# Reading a nanobody interface on a HicB antitoxin

The surface this nanobody covers is made of one face of a helix, the loop that follows it and a short neighbouring strand. It belongs to a type II toxin-antitoxin system HicB family antitoxin from Pirellulaceae.

Target sequence: MSYYVIIETDQGYTIAGVREGSNAETAAQEAGGVLIDDARYHTLEQALNVLSAMPSPFPSKAMG

Starting nanobody: QVQLVESGGGLVQAGGSLRLSCAASGRTDRIKYVGWFRQAPGKERDIVAAIMSPNGNTYYADSVKGRFTISRDNAKNTVYLQMNSLKPEDTAVYYCNALVRRPGSGEEYDSWGQGTQVTVSS

Structure prediction before any mutation:
């Protein structure tokens, strides 16, 4: 993989790997999601760390 | 300070299912995520799936999407990998991994289990 991106799917946030010669939009579409921003992560470990800090895909706050 | 113990591996025919368990003990409140990795003979250790402790978001490698499901039982501090539609290519030692934040400093380290063998016969 040349880099990784965070995407949003029906199941929540996740990571898509972008193969060399491809692009982030294609990787997101193939993984069944949409890009949340322009950030690109060099390693899967970096992307996992970021994913661990993402909110729940549905609002967890009713009042908050 | 986090210990991980895998279980549930074994021998299964192609098309079968197994459920792996990763029981965590120690400072489990410091776990950022738990991942399953696998290593076949002569190959590099590859990620299979991961689950984020605080938010429940998950990640799956392309080779297992739709066949494997990662989940967590917070009351038991245990992460599961349900493996369905197993193929001979899934044969490997499966390792549980946790990324752990040290108290105070916030430094991160990996904790690894000892591994459990999964063998899928044709």
């Amino acid at each position: 993989m040349s880099y990784y991106v965070i995407i949003e799917t029906d199941q929540g946030y996740t990571i898509a790997g972008v193969r060399e010669g491809s692009n982030a939009e294609t990787a997101a579409q193939e993984a069944g999601g949409v890009l949340i921003d322009d950030a690109r992560y060099h390693t899967l470990e970096q992307a996992l760390n970021v994913l661990s800090a993402m909110p729940s895909p549905f609002p967890s706050k009713a009042m908050g | 300070q986090v210990q991980l113990v895998e279980s549930g591996g074994g021998l299964v025919q192609a098309g079968g299912s197994l459920r792996l368990s990763c029981a965590a003990s120690g400072r489990t409140d410091r776990i950022k995520y738990v991942g399953w990795f696998r290593q076949a003979p002569g190959k590099e250790r590859d990620i299979v799936a991961a689950i984020m402790s605080p938010n429940g978001n998950t990640y799956y490698a392309d080779s297992v999407k739709g066949r494997f499901t990662i989940s967590r039982d917070n009351a038991k501090n245990t992460v599961y990998l349900q493996m369905n539609s197993l193929k001979p290519e899934d044969t490997a030692v499966y390792y549980c991994n946790a990324l752990v934040r040290r108290p105070g400093s916030g430094e991160e380290y990996d904790s690894w289990g000892q591994g459990t063998q999964v063998t899928v016969s044709s």

All structures and effects on binding described here come from computation, not laboratory measurement. Numbering runs sequentially along each chain, without an antibody scheme. Every swap is in the binder, and each design is built on and compared with the best design so far.

## 1. Binder positions 33 and 59

Tyr33 in CDR1 rests against target Leu48, and Tyr59 in CDR2 against target Ile15 and Leu44. Claim: swapping tyrosine 33 to glutamate and tyrosine 59 to phenylalanine makes a better binder. Agree or disagree?

Prediction: Disagree; it binds far worse. No reliable complex emerges. A charge beside leucine seems more disruptive than a lost hydroxyl, but the swaps are not separated.

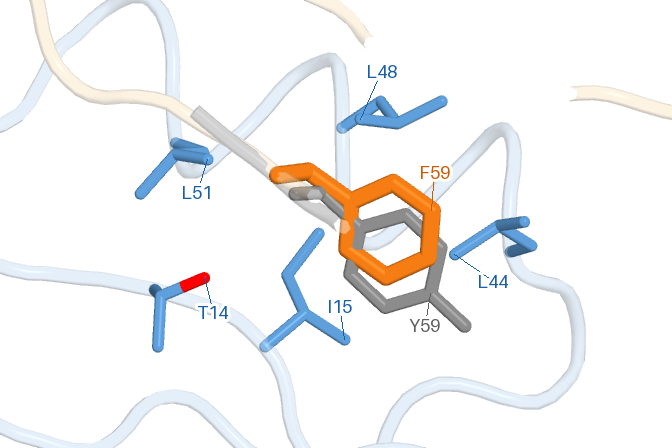
Tyrosine 59 to phenylalanine near target Ile15 and Leu44, with the old side chain gray, the new one orange and target residues blue. In every panel, a dashed line is a polar contact in that particular model; the text counts only contacts that most of the models share.

## 2. Binder positions 55 and 59

Asn55 in CDR2 hydrogen-bonds to the target backbone at Leu51, Ser52 and Met54. Do asparagine 55 to serine and tyrosine 59 to tryptophan, over target Ile15 and Leu44, strengthen or weaken binding?

Prediction: They weaken it greatly. The binder's placement becomes uncertain. Serine may be too short to span those backbone groups, and tryptophan may be too bulky.

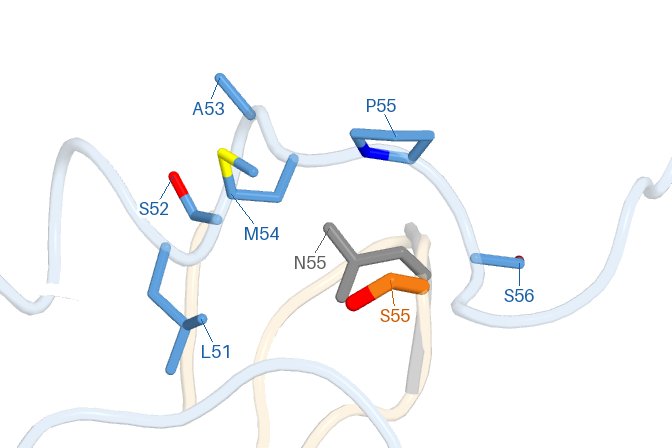
Asparagine 55 to serine, overlaid on the earlier pose near target Leu51, Ser52 and Met54.

## 3. Binder positions 55 and 57

Like Asn55, Asn57 bonds to target backbone, in its case at Tyr13 and Pro55. Quick question: do asparagine 55 to aspartate and asparagine 57 to aspartate help binding?

Prediction: No, it is far worse. No dependable pose is found. Aspartate keeps the shape but cannot donate hydrogen bonds to backbone carbonyls, a likely cause.

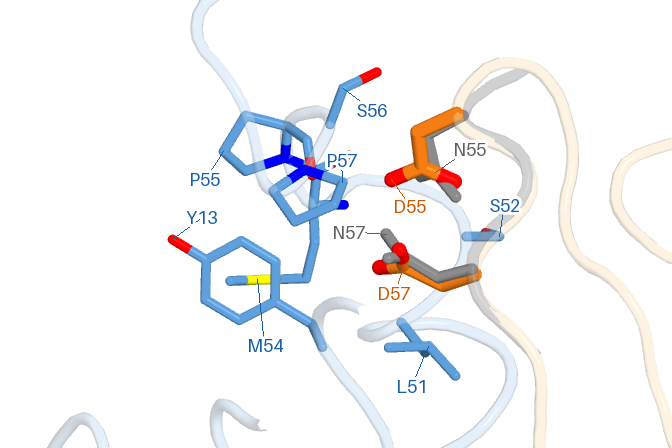
Both asparagine to aspartate swaps, overlaid on the earlier pose near target Tyr13, Ser52 and Pro55.

## 4. Binder positions 57 and 58

Asn57 also leans on target Tyr13 and Leu51, while the backbone of Thr58 bonds to target Thr14. What would you expect from asparagine 57 to threonine with threonine 58 to valine?

Prediction: Expect much weaker binding. The model settles on no clear arrangement. Valine can still make a backbone bond, so suspicion falls more on the lost amide.

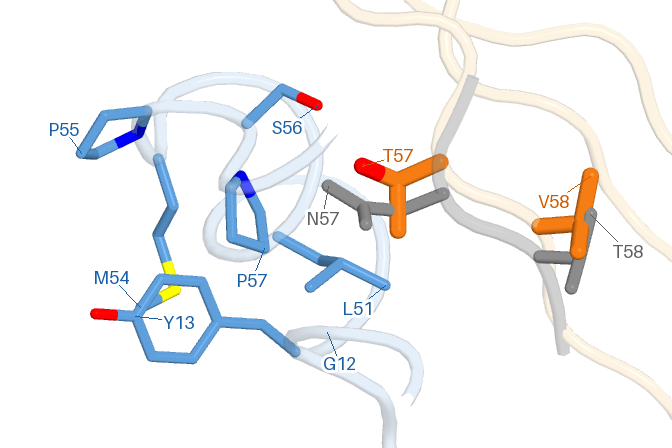
Asparagine 57 to threonine and threonine 58 to valine near target Tyr13 and Pro55.

## 5. Binder positions 30 and 101

Neither Arg30 in CDR1 nor Arg101 in CDR3 touches the target steadily. Is binding enhanced by arginine 30 to serine with arginine 101 to glutamine?

Prediction: Yes, enhanced, and this becomes the best design so far. The new residues make no lasting contact either. Two positive charges are gone, but the contacts do not explain the gain.

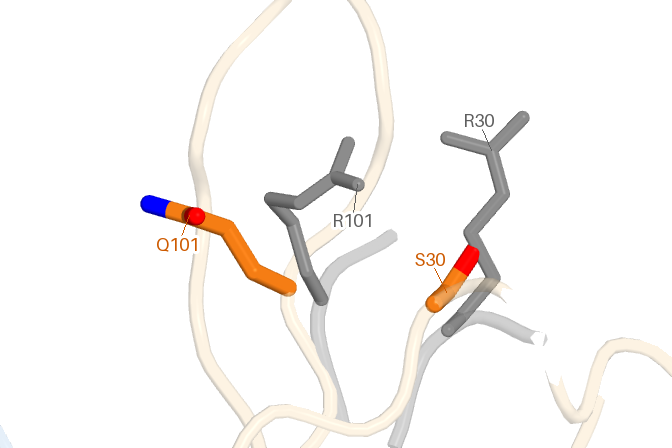
Arginine 30 to serine and arginine 101 to glutamine, with no target residue near enough to draw.

## 6. Binder positions 54 and 59

Pro54 in CDR2 grazes target Ser52, and Tyr59 covers target Ile15 and Leu44. Is binding lower or higher after proline 54 to aspartate and tyrosine 59 to methionine?

Prediction: Neither; essentially the same, so the swaps are not kept. Asp54 has no steady partner, and Met59 holds target Ile15 but loses Leu44. A ring at position 59 is apparently dispensable in this pairing.

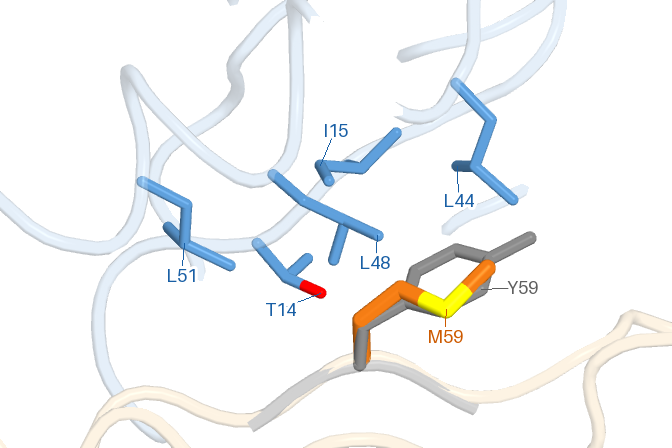
Tyrosine 59 to methionine near target Ile15 and Leu44.

## 7. Binder positions 54 and 108

Pro54 skims target Ser52, while Glu108 in CDR3 hydrogen-bonds to target Asn49. Claim: proline 54 to leucine with glutamate 108 to aspartate improves the binder. Agree or disagree?

Prediction: Agree, it binds better, and both swaps carry forward. Leu54 brushes target Ser52 and Ser56, and the shorter Asp108 only just reaches Asn49. The hydrogen bond seems expendable. Removing proline may relax CDR2, though neither swap can claim the credit.

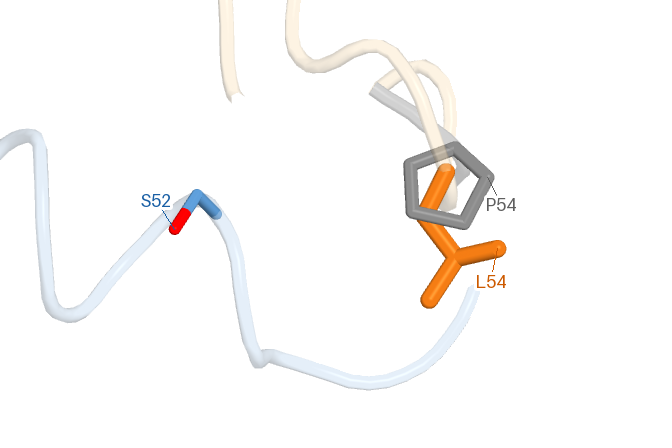
Proline 54 to leucine beside target Ser52.

## 8. Binder positions 54 and 99

Leu54 lightly touches target Ser52 and Ser56, and Leu99 in CDR3 lightly touches target Asn49. Do leucine 54 to alanine and leucine 99 to asparagine strengthen or weaken binding?

Prediction: They strengthen it, and both are kept. Ala54 still grazes target Ser52, while Asn99 brushes Glu45 and Asn49. Small or polar side chains may suit this polar rim better than leucines.

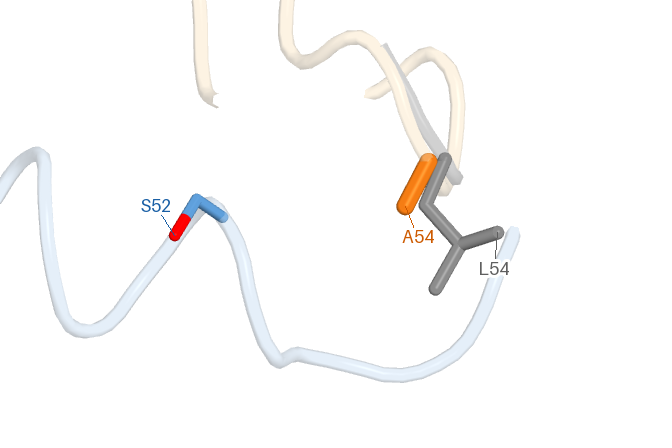
Leucine 54 to alanine beside target Ser52.

## 9. Binder positions 33 and 56

Tyr33 lies on target Leu48, and Gly56 in CDR2 just meets target Pro57. Do tyrosine 33 to valine and glycine 56 to threonine make it bind better?

Prediction: No, far worse. No trustworthy complex forms. Valine covers less surface, and threonine may strain a turn that relies on glycine's flexibility.

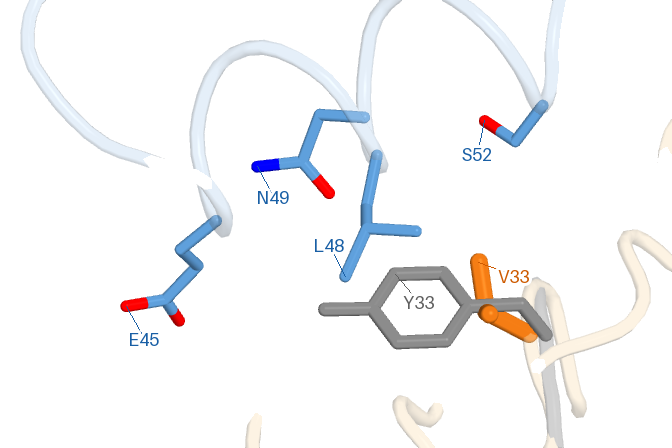
Tyrosine 33 to valine, overlaid on the earlier pose near target Leu48.

## 10. Binder positions 99 and 106

Asn99 skirts target Glu45 and Asn49, while Gly106 in CDR3 has no regular partner. What would you expect from asparagine 99 to tyrosine with glycine 106 to threonine?

Prediction: Expect weaker binding. Tyr99 retains only a faint touch on target Asn49, and Thr106 gains none. The ring may fit this rim poorly, or threonine may restrict the loop.

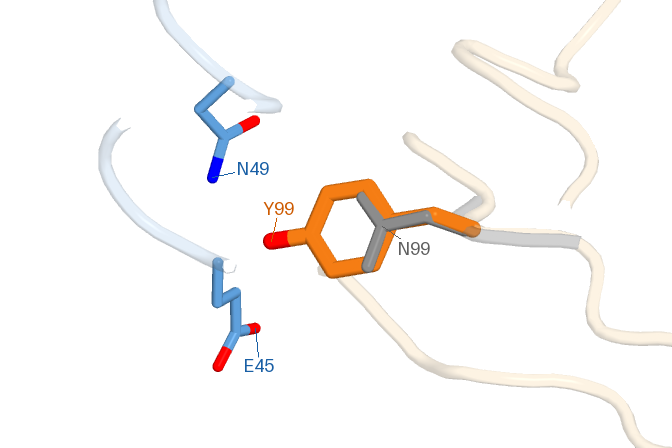
Asparagine 99 to tyrosine near target Glu45 and Asn49.

## 11. Binder positions 54 and 108

Ala54 grazes target Ser52, and Asp108 by now has no steady contact. Is binding enhanced by alanine 54 to proline with aspartate 108 to glycine?

Prediction: No, diminished. The contacts are unchanged and offer no explanation, so altered loop flexibility is only a guess.

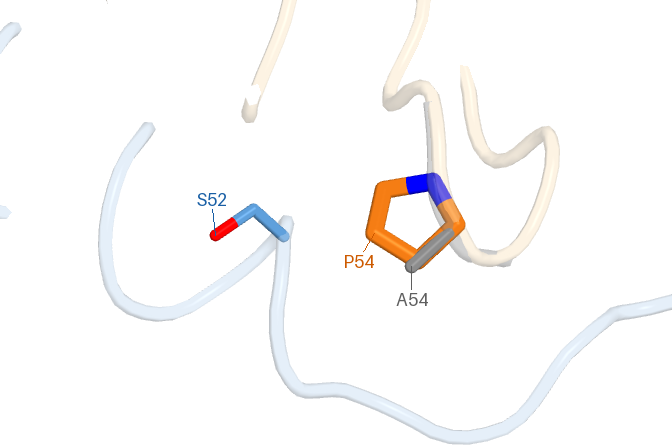
Alanine 54 to proline beside target Ser52.

## 12. Binder positions 33 and 57

Tyr33 covers target Leu48, and Asn57 bonds to the target backbone at Tyr13 and Pro55. Is binding lower or higher after tyrosine 33 to phenylalanine and asparagine 57 to aspartate?

Prediction: Much lower. The binder docks differently, with Phe33 against target Leu48, Leu51 and Ser52, and Asp57 merely brushing Ala31. As in designs 3 and 4, losing the amide plausibly removes an anchor.

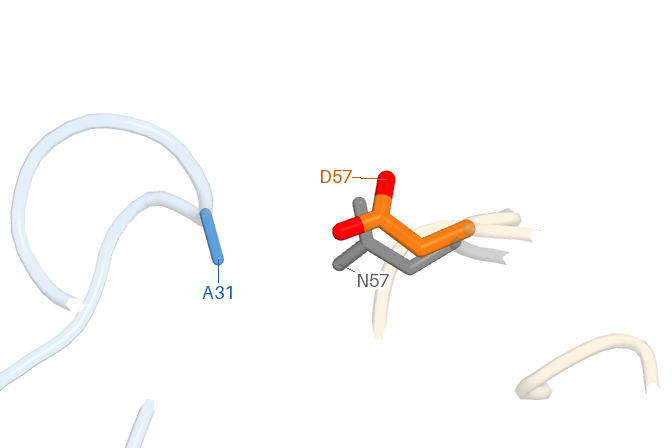
Asparagine 57 to aspartate near target Ala31, with the old binder overlaid on the new pose.

## 13. Binder positions 33 and 59

These tyrosines cover target Leu48, Ile15 and Leu44. Claim: tyrosine 33 to lysine with tyrosine 59 to histidine binds better. Agree or disagree?

Prediction: Disagree; it is far worse. The pose cannot be assigned with confidence. Charged or more polar groups probably match this greasy patch badly.

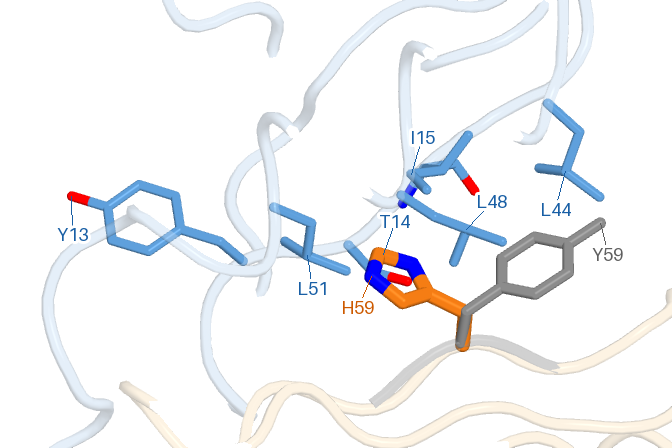
Tyrosine 59 to histidine, overlaid on the earlier pose near target Ile15 and Leu44.

## 14. Binder positions 33 and 50

Tyr33 presses on target Leu48, which Ala50 in CDR2 touches only slightly. Do tyrosine 33 to leucine and alanine 50 to proline strengthen or weaken binding?

Prediction: They weaken it sharply. No convincing pose remains. Leucine lacks tyrosine's flat face and hydroxyl, and proline may distort the strand entering CDR2.

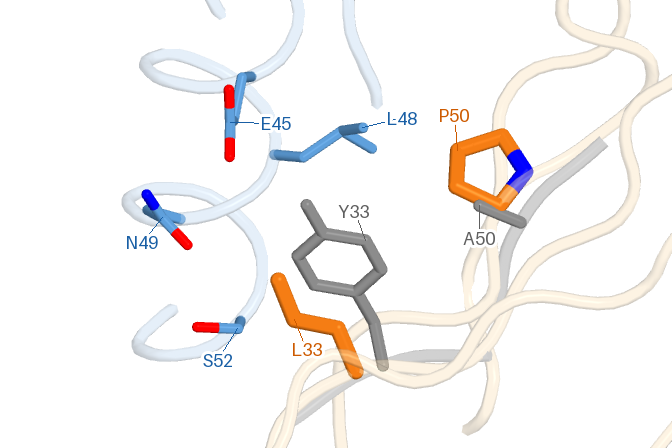
Tyrosine 33 to leucine and alanine 50 to proline, overlaid on the earlier pose near target Leu48.

## 15. Binder positions 32 and 50

Lys32 in CDR1 hydrogen-bonds to target Asn49, and Ala50 skims target Leu48. Do lysine 32 to tryptophan and alanine 50 to glycine help binding?

Prediction: No, it drops a long way. The docking is again uncertain. Tryptophan probably cannot reproduce lysine's bond, and glycine may loosen the strand.

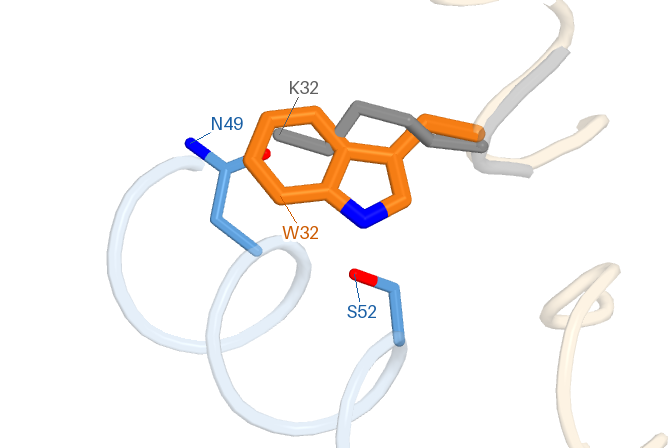
Lysine 32 to tryptophan, overlaid on the earlier pose near target Asn49 and Ser52.

## 16. Binder positions 32 and 55

Lys32 bonds to target Asn49, and Asn55 to the backbone where the target helix ends. What would you expect from lysine 32 to serine with asparagine 55 to glutamine?

Prediction: Expect far weaker binding. Ser32 only grazes target Ser52, and Gln55 rests on target Pro55 and Ser56 without the backbone bonds. Binder Asn57 also loses its bond to target Pro55 and its contact with Leu51. The amide's exact reach seems to matter.

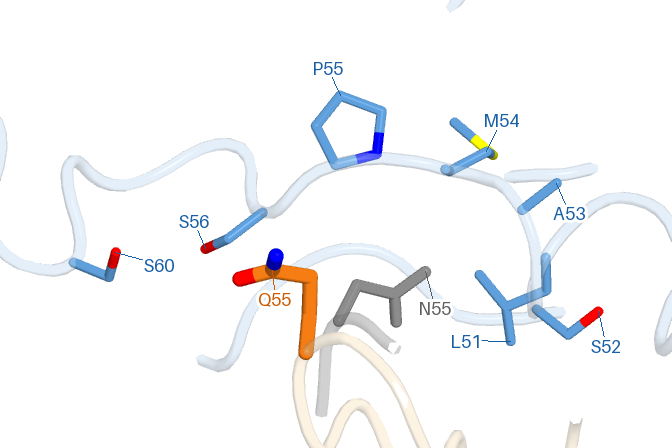
Asparagine 55 to glutamine near target Ser52, Pro55 and Ser56.

## 17. Binder positions 33 and 59

Tyr33 sits on target Leu48, and Tyr59 on target Ile15 and Leu44. Is binding enhanced by tyrosine 33 to arginine with tyrosine 59 to isoleucine?

Prediction: No, greatly diminished. Both replacements keep those partners, but the pose shifts. Binder Phe37 and Ile47 now meet target Glu45, Lys32 trades target Asn49 for the Ser52 backbone, and Asn55 loses its bonds to target Leu51 and Ser52. The new shapes probably pull the hydrogen bonds out of register.

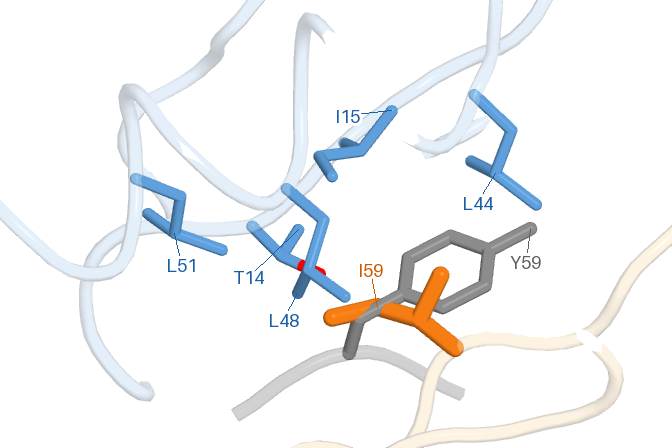
Tyrosine 59 to isoleucine near target Ile15 and Leu44.

## What this target wants

Design 8 is the best overall, predicted to bind far better than the start, with a confidently modelled interface. It carries Ser30, Ala54, Asn99, Gln101 and Asp108.

Final nanobody: QVQLVESGGGLVQAGGSLRLSCAASGRTDSIKYVGWFRQAPGKERDIVAAIMSANGNTYYADSVKGRFTISRDNAKNTVYLQMNSLKPEDTAVYYCNANVQRPGSGEDYDSWGQGTQVTVSS

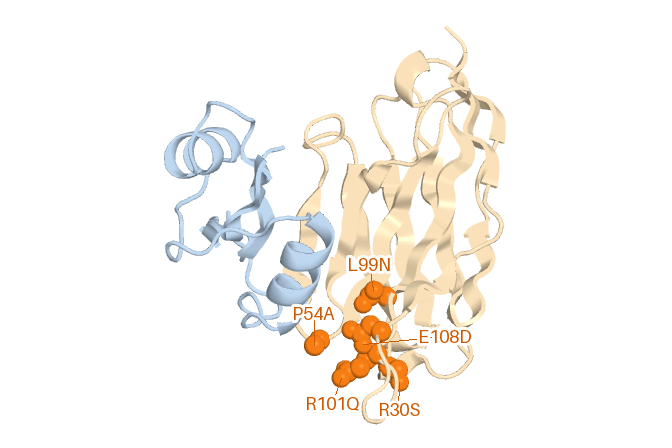
The final complex, with the target pale blue, the binder pale orange and the changed side chains as orange spheres.

The predictions favor keeping the core intact. Binder Asn55 and Asn57 supply short, neutral amides to the target backbone, Thr58 bonds through its backbone to target Thr14, and Lys32 reaches target Asn49. Binder Tyr33, Ile47, Met52 and Tyr59 cover target Ile15, Leu44, Leu48 and Leu51. Every design replacing Tyr33 fares far worse, while position 59 appears to tolerate methionine.

The predicted gains come from the periphery, with small or polar residues at binder positions 30, 54, 99 and 101 and aspartate at 108. Binder Asp110 remains near the like-charged target Glu45, a possible repulsion left untested. Since all swaps come in pairs, individual roles are inferences, but the predictions argue against putting charges on the hydrophobic patch, resizing or charging the two anchoring asparagines, and replacing Lys32.